# An antibody Fv against a Pseudomonadota HMA domain-containing protein

The target, an HMA domain-containing protein from Pseudomonadota: MYHLNVEDVTCGHCAATVEKAVKAADPKAKVAVNLEAKTASIESDIGPDVFIAAIEDAGYRASFKKSCCSHVD

The starting Fv, numbered sequentially along each chain: VH: QVQLVQSGAEVKKPGASVKVSCKASGYTFTRGILHWVRQAPGQGLEWMGRILPFSGSTKYAPRLQDRVTMTRDTSTSTVYMELSSLRSEDTAVYYCARSFIFSLDYWGQGTTVTVSS VL: DVVMTQSPLSLPVTLGQPASISCKSSQSIDDDDGDNFLNWFQQRPGQSPRRLIYWISNRASGVPDRFSGSGSGTDFTLKISRVEAEDVGVYYCMQRGGSRITFGQGTRLEIK

All structures and effects on binding described here are computed predictions, untested by experiment.

## CDR-H3 and target Asp49

Introducing VH isoleucine 101 to asparagine into the binder raises its predicted affinity. Both residues hydrogen-bond through their backbone to target Asp49 and rest against target Val72, so the contacts do not explain the gain. This mutant becomes the parent, the design on which further substitutions are made.

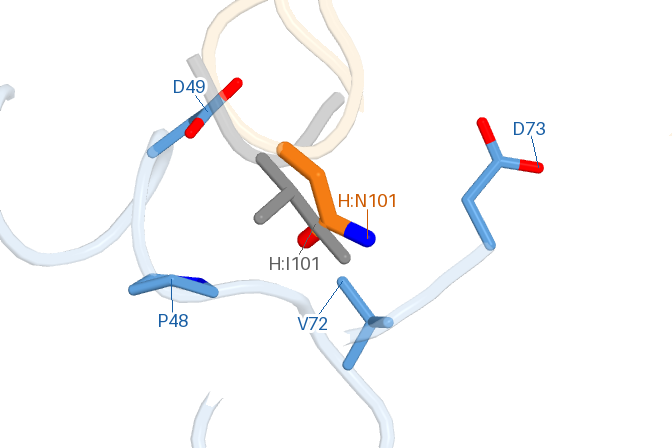
VH isoleucine 101 to asparagine, with the old side chain gray, the new one orange, and target Pro48, Asp49, Val72 and Asp73 blue. Here and below, any dashes link polar atoms that lie close in one sampled model; a bond that most other predictions lack is treated as absent in the text.

## CDR-L1 and the VH loops

Upon substitution of VL aspartate 35 to asparagine, the complex is predicted to form about as readily. The aspartate has no stable partner, whereas the amide, which can donate hydrogen bonds, bonds to the backbone of target Phe64 and lies against Lys66. VL Asp33 also reaches target Asn5 and Lys65. These contacts bring no clear benefit, and the parent is kept.

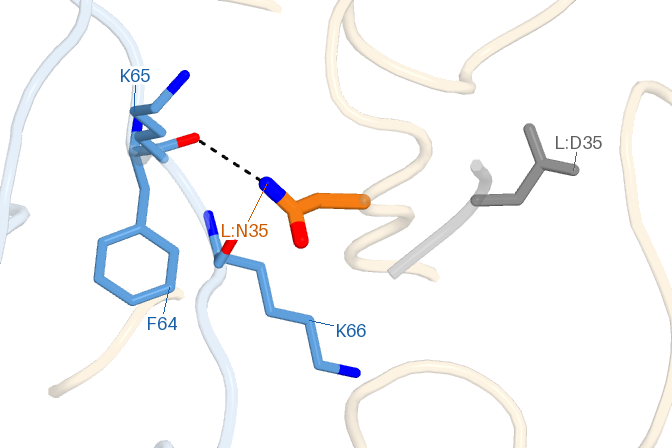
VL aspartate 35 to asparagine beside target Phe64, Lys65 and Lys66, with the parent overlaid on the mutant's pose.

The binder bearing VH arginine 50 to glutamate, VH phenylalanine 54 to tyrosine and VL arginine 96 to tyrosine is expected to engage the target far less tightly than the parent does. In the parent, VH Arg50 and VL Arg96 form salt bridges with target Asp57 and Asp49, respectively, while VH Phe54 covers target Ala24, Ala25 and Ala54. The mutant cannot be placed reliably on the target and is dropped. Removing positive charge and adding a carboxylate opposite an acidic helix is a plausible cause, though no substitution is isolated.

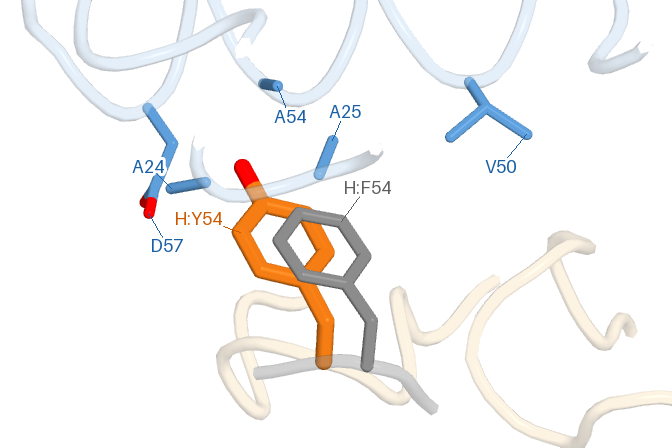
VH phenylalanine 54 to tyrosine, with target Ala24, Ala25, Val50, Ala54 and Asp57.

The mutant combining VH phenylalanine 100 to aspartate, VL aspartate 32 to serine and VL aspartate 35 to asparagine is a stronger predicted binder and becomes the parent. VH Phe100 only grazes target Asp49, but the aspartate hydrogen-bonds to the backbone of target Gly47, just before the helix begins. Such sites often suit a carboxylate. VL Asn35 again bonds to the target Phe64 backbone, and VL Asp33 to target Asn5, while VL residue 32 makes no lasting contact in either form. Since the asparagine alone is neutral, the gain probably requires at least one of its companions.

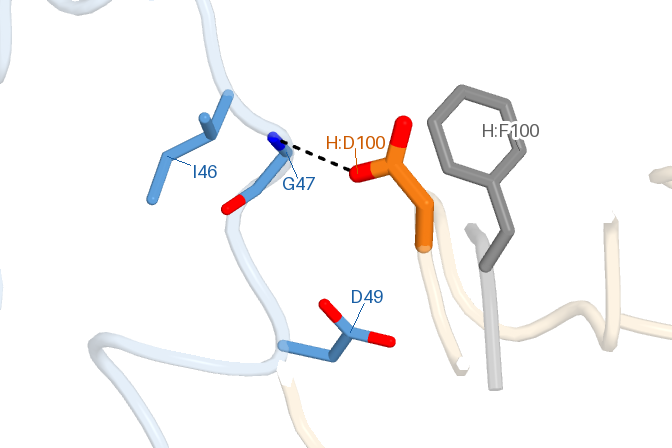
VH phenylalanine 100 to aspartate, with target Ile46, Gly47 and Asp49.

Engagement of the target by the VH lysine 59 to asparagine mutant is predicted to wane. The lysine only brushes target Glu56, and the shorter, neutral asparagine loses even that. Electrostatic attraction acts without close contact, which may explain why this marginal lysine matters. The parent stands.

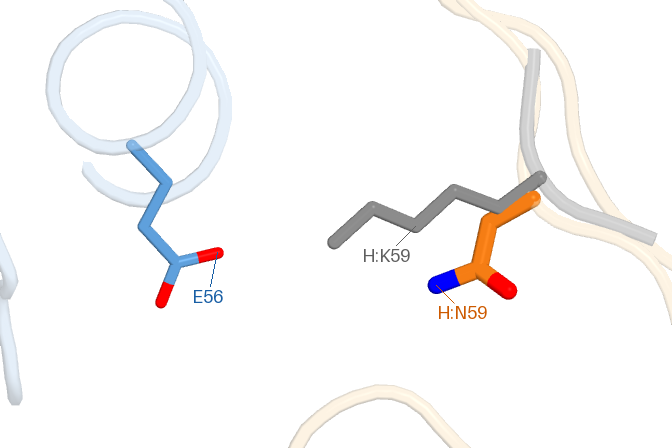
VH lysine 59 to asparagine, with target Glu56.

## CDR-L1 near target Asn5 and Ser63

With VH serine 103 to alanine and VL aspartate 33 to leucine, the binder appears in the model to bind less tightly, and neither is kept. VL Asp33 hydrogen-bonds to target Asn5 and lies against Lys65 and Lys66. Leucine still touches target Asn5 and Lys65 but offers these polar residues neither a hydrogen bond nor a charge. VH residue 103 has no stable target contact before or after, although an indirect effect remains possible.

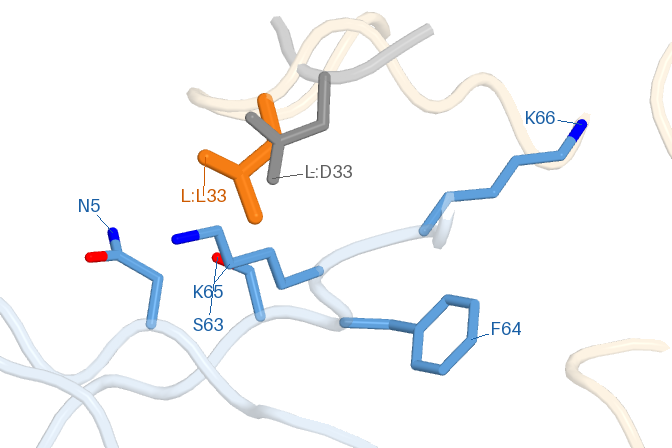
VL aspartate 33 to leucine, with target Asn5 and Ser63 through Lys66.

Introducing VL aspartate 33 to glycine leaves predicted affinity about the same, so the parent is retained. The aspartate's contacts give way to a hydrogen bond from the glycine backbone to target Ser63. The bond to target Asn5 thus seems dispensable, perhaps because a flexible backbone can find another partner.

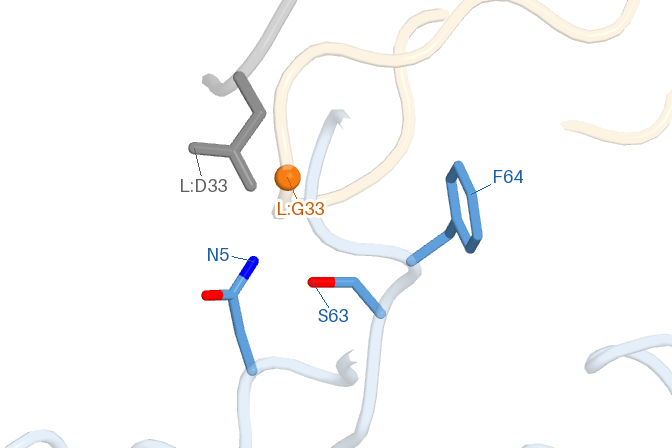
VL aspartate 33 to glycine near target Asn5, Ser63 and Phe64, with the parent overlaid on the mutant's pose.

## The target's acidic helix and Phe64 loop

Upon substitution of VH arginine 50 to asparagine, VL asparagine 35 to aspartate and VL arginine 96 to lysine, the complex is predicted to form less readily. The slight contacts of VH Arg50 with target Ala53 and of VL Arg96 with target Asp49 vanish, as does the bond from VL Asn35 to the target Phe64 backbone. A new salt bridge between VH Lys59 and target Glu56 apparently cannot compensate. The mutant is discarded.

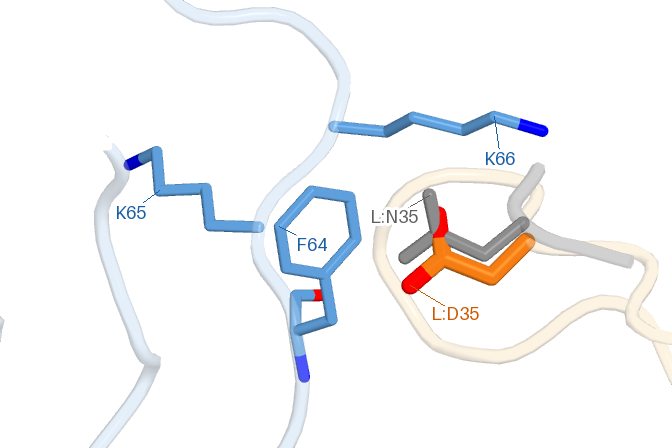
VL asparagine 35 to aspartate, with target Phe64, Lys65 and Lys66.

The binder bearing VH arginine 50 to phenylalanine, VL asparagine 35 to phenylalanine and VL tryptophan 55 to leucine is computed to engage the target far less tightly, and is set aside. VL Phe35 still meets target Phe64 and Lys66, but its ring cannot supply the amide's hydrogen bond. VL Leu55 loses the tryptophan's contact with target Phe64, and VH Phe50 loses the arginine's light touch on target Ala53, along with its charge. These losses may add up, but their shares are unknown.

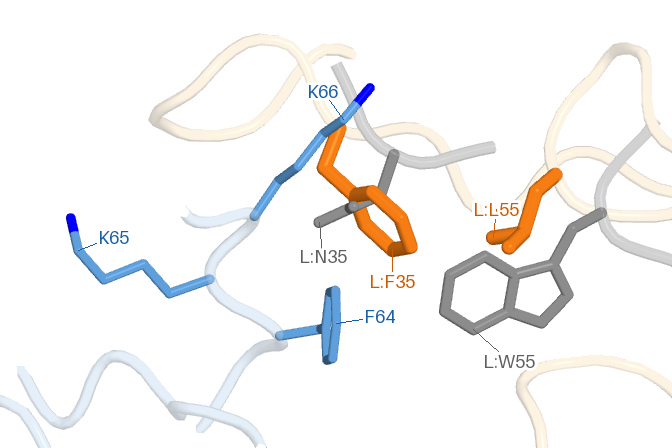
VL asparagine 35 to phenylalanine and VL tryptophan 55 to leucine, with target Phe64, Lys65 and Lys66.

The mutant with VL isoleucine 29 to leucine, VL aspartate 30 to leucine and VL arginine 96 to tyrosine is little different from the parent in predicted binding, and does not replace it. VL residues 29 and 30 make no lasting target contact in either design. VL Tyr96 skims target Asp49 as the arginine does, and VH Asn101 regains its backbone bond to that aspartate. In this setting, VL position 96 seems not to require a charge.

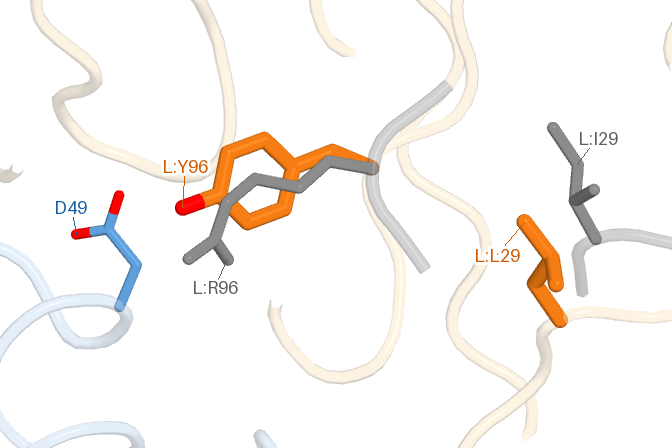
VL arginine 96 to tyrosine and VL isoleucine 29 to leucine, with target Asp49.

## CDR-H1 near target Ile46 and Val50

Engagement by the mutant carrying VH arginine 31 to glycine and VL tryptophan 55 to leucine is predicted to persist nearly unchanged, and the parent stays. The arginine's salt bridges with target Asp26 and Asp45 disappear, leaving glycine in faint contact with target Ile46 and Val50. VL residue 55 again lets go of target Phe64. Salt bridges often repay little more than the cost of shedding water, which may account for part of this tolerance.

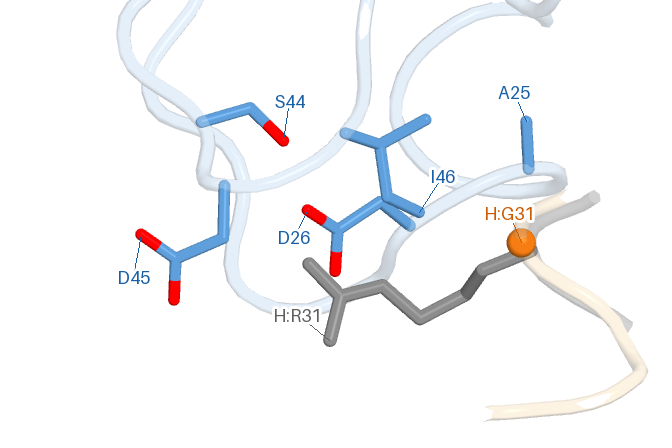
VH arginine 31 to glycine, with target Ala25, Asp26, Ser44, Asp45 and Ile46.

With VH glycine 32 to glutamate, VH isoleucine 33 to tryptophan and VH serine 103 to arginine, the binder is expected to bind far less tightly. In the parent, VH Ile33 fits against target Asp49 and Val50, VH Gly32 just reaches target Val50, and VH Ser103 has no regular partner on the target. The mutant yields no trustworthy bound structure and is dropped. All three side chains grow, so crowding is a reasonable guess, as is repulsion between the glutamate and the target's acidic residues.

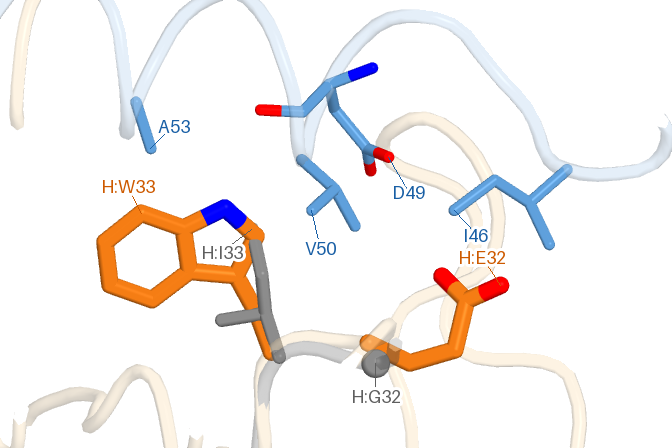
VH isoleucine 33 to tryptophan and VH glycine 32 to glutamate, overlaid on the parent's pose beside target Ile46, Asp49, Val50 and Ala53.

Introducing VH arginine 31 to alanine, VH serine 103 to threonine and VL aspartate 33 to glycine raises predicted affinity, giving a new parent. VH Ala31 gives up the salt bridges but preserves the nonpolar contact with target Ile46. VL Gly33 again trades the aspartate's contacts for a backbone bond to target Ser63, while VH Thr103, like serine, holds no target residue. The glycine is neutral alone, so the gain presumably involves one or both VH substitutions.

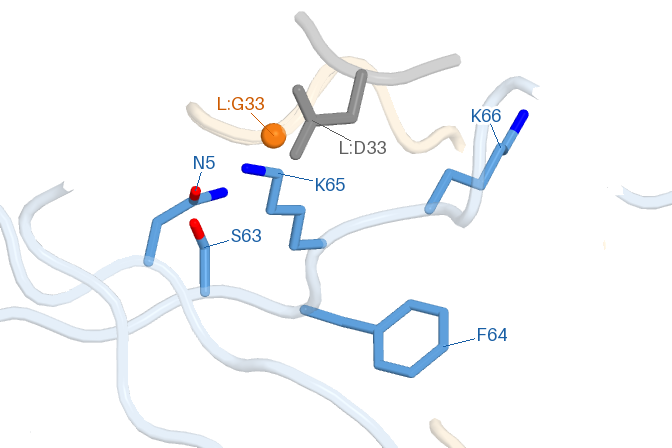
VL aspartate 33 to glycine, with target Asn5 and Ser63 through Lys66.

## CDR-H3 and target Pro48

Upon substitution of VH asparagine 101 to threonine and VL asparagine 36 to threonine, the complex is predicted to form more readily, and both pass into the parent. VH Asn101 only skims target Gly47, Pro48 and Asp49, whereas threonine settles against the proline, whose nonpolar ring may suit its methyl group. VL residue 36 has no stable target contact either way, but VL Arg51 gains a salt bridge with target Asp73. Either substitution could be responsible.

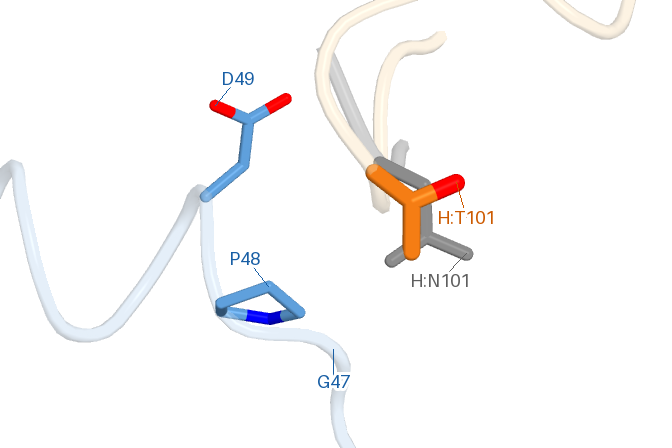
VH asparagine 101 to threonine, with target Gly47, Pro48 and Asp49.

The binder bearing VH glycine 32 to histidine and VH threonine 101 to asparagine is modeled to engage the target about as tightly as the parent, which is kept. VH His32, like glycine, scarcely meets target Val50. VH Asn101 exchanges the contact with target Pro48 for a backbone bond to Asp49, while VL Arg51 and VL Arg96 lose their salt bridges with target Asp73 and Asp49. Neither VH Thr101 nor these bridges therefore seems essential.

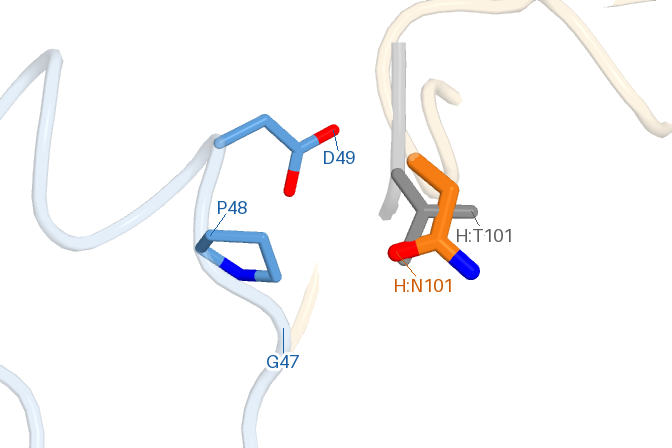
VH threonine 101 to asparagine, with target Gly47, Pro48 and Asp49.

## The whole interface

The best design is this last parent, predicted to bind far better than the starting Fv. It carries Ala31, Asp100, Thr101 and Thr103 in VH, and Ser32, Gly33, Asn35 and Thr36 in VL.

Its sequence: VH: QVQLVQSGAEVKKPGASVKVSCKASGYTFTAGILHWVRQAPGQGLEWMGRILPFSGSTKYAPRLQDRVTMTRDTSTSTVYMELSSLRSEDTAVYYCARSDTFTLDYWGQGTTVTVSS VL: DVVMTQSPLSLPVTLGQPASISCKSSQSIDDSGGNTFLNWFQQRPGQSPRRLIYWISNRASGVPDRFSGSGSGTDFTLKISRVEAEDVGVYYCMQRGGSRITFGQGTRLEIK

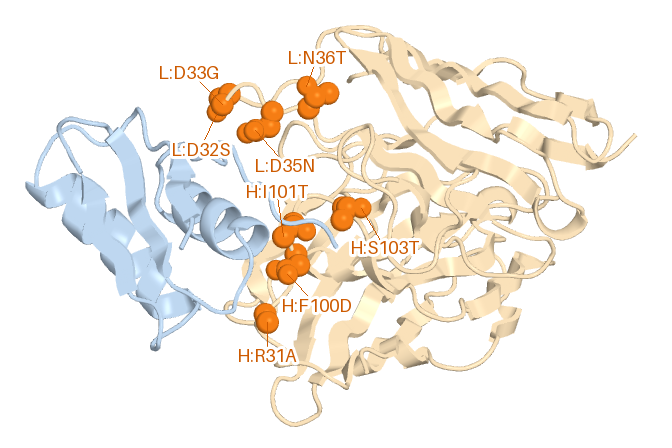
The final complex, with the target pale blue, the binder pale orange and side chains that differ from the start as orange spheres.

The predictions favor a binder centered on the start of the target's Asp49 helix. Short polar side chains, VH Ser99 and VH Asp100, bond to target Asp49 and the Gly47 backbone, and threonine or asparagine suits VH position 101. Nonpolar residues surround them: VH Phe102 against target Pro48, Ile52 and Phe64, VH Ile33 against target Val50, and VH Leu52 and VH Phe54 over the target's alanines. Their roles rest on modeled contacts, since none is varied alone.

Along the target loop from Ser63 to Lys66, the favored design uses hydrogen bonds from small residues, VL Ser32, Gly33 and Gly34, and from the amide of VL Asn35. Positive charge appears useful near target Glu56 and Asp57, most clearly at VH Lys59 and possibly at VH Arg50, whereas alanine suffices at VH position 31. The predictions disfavor removing that charge, and also combinations that put bulky side chains at VH position 33 or hydrophobic ones at VL positions 33 and 35.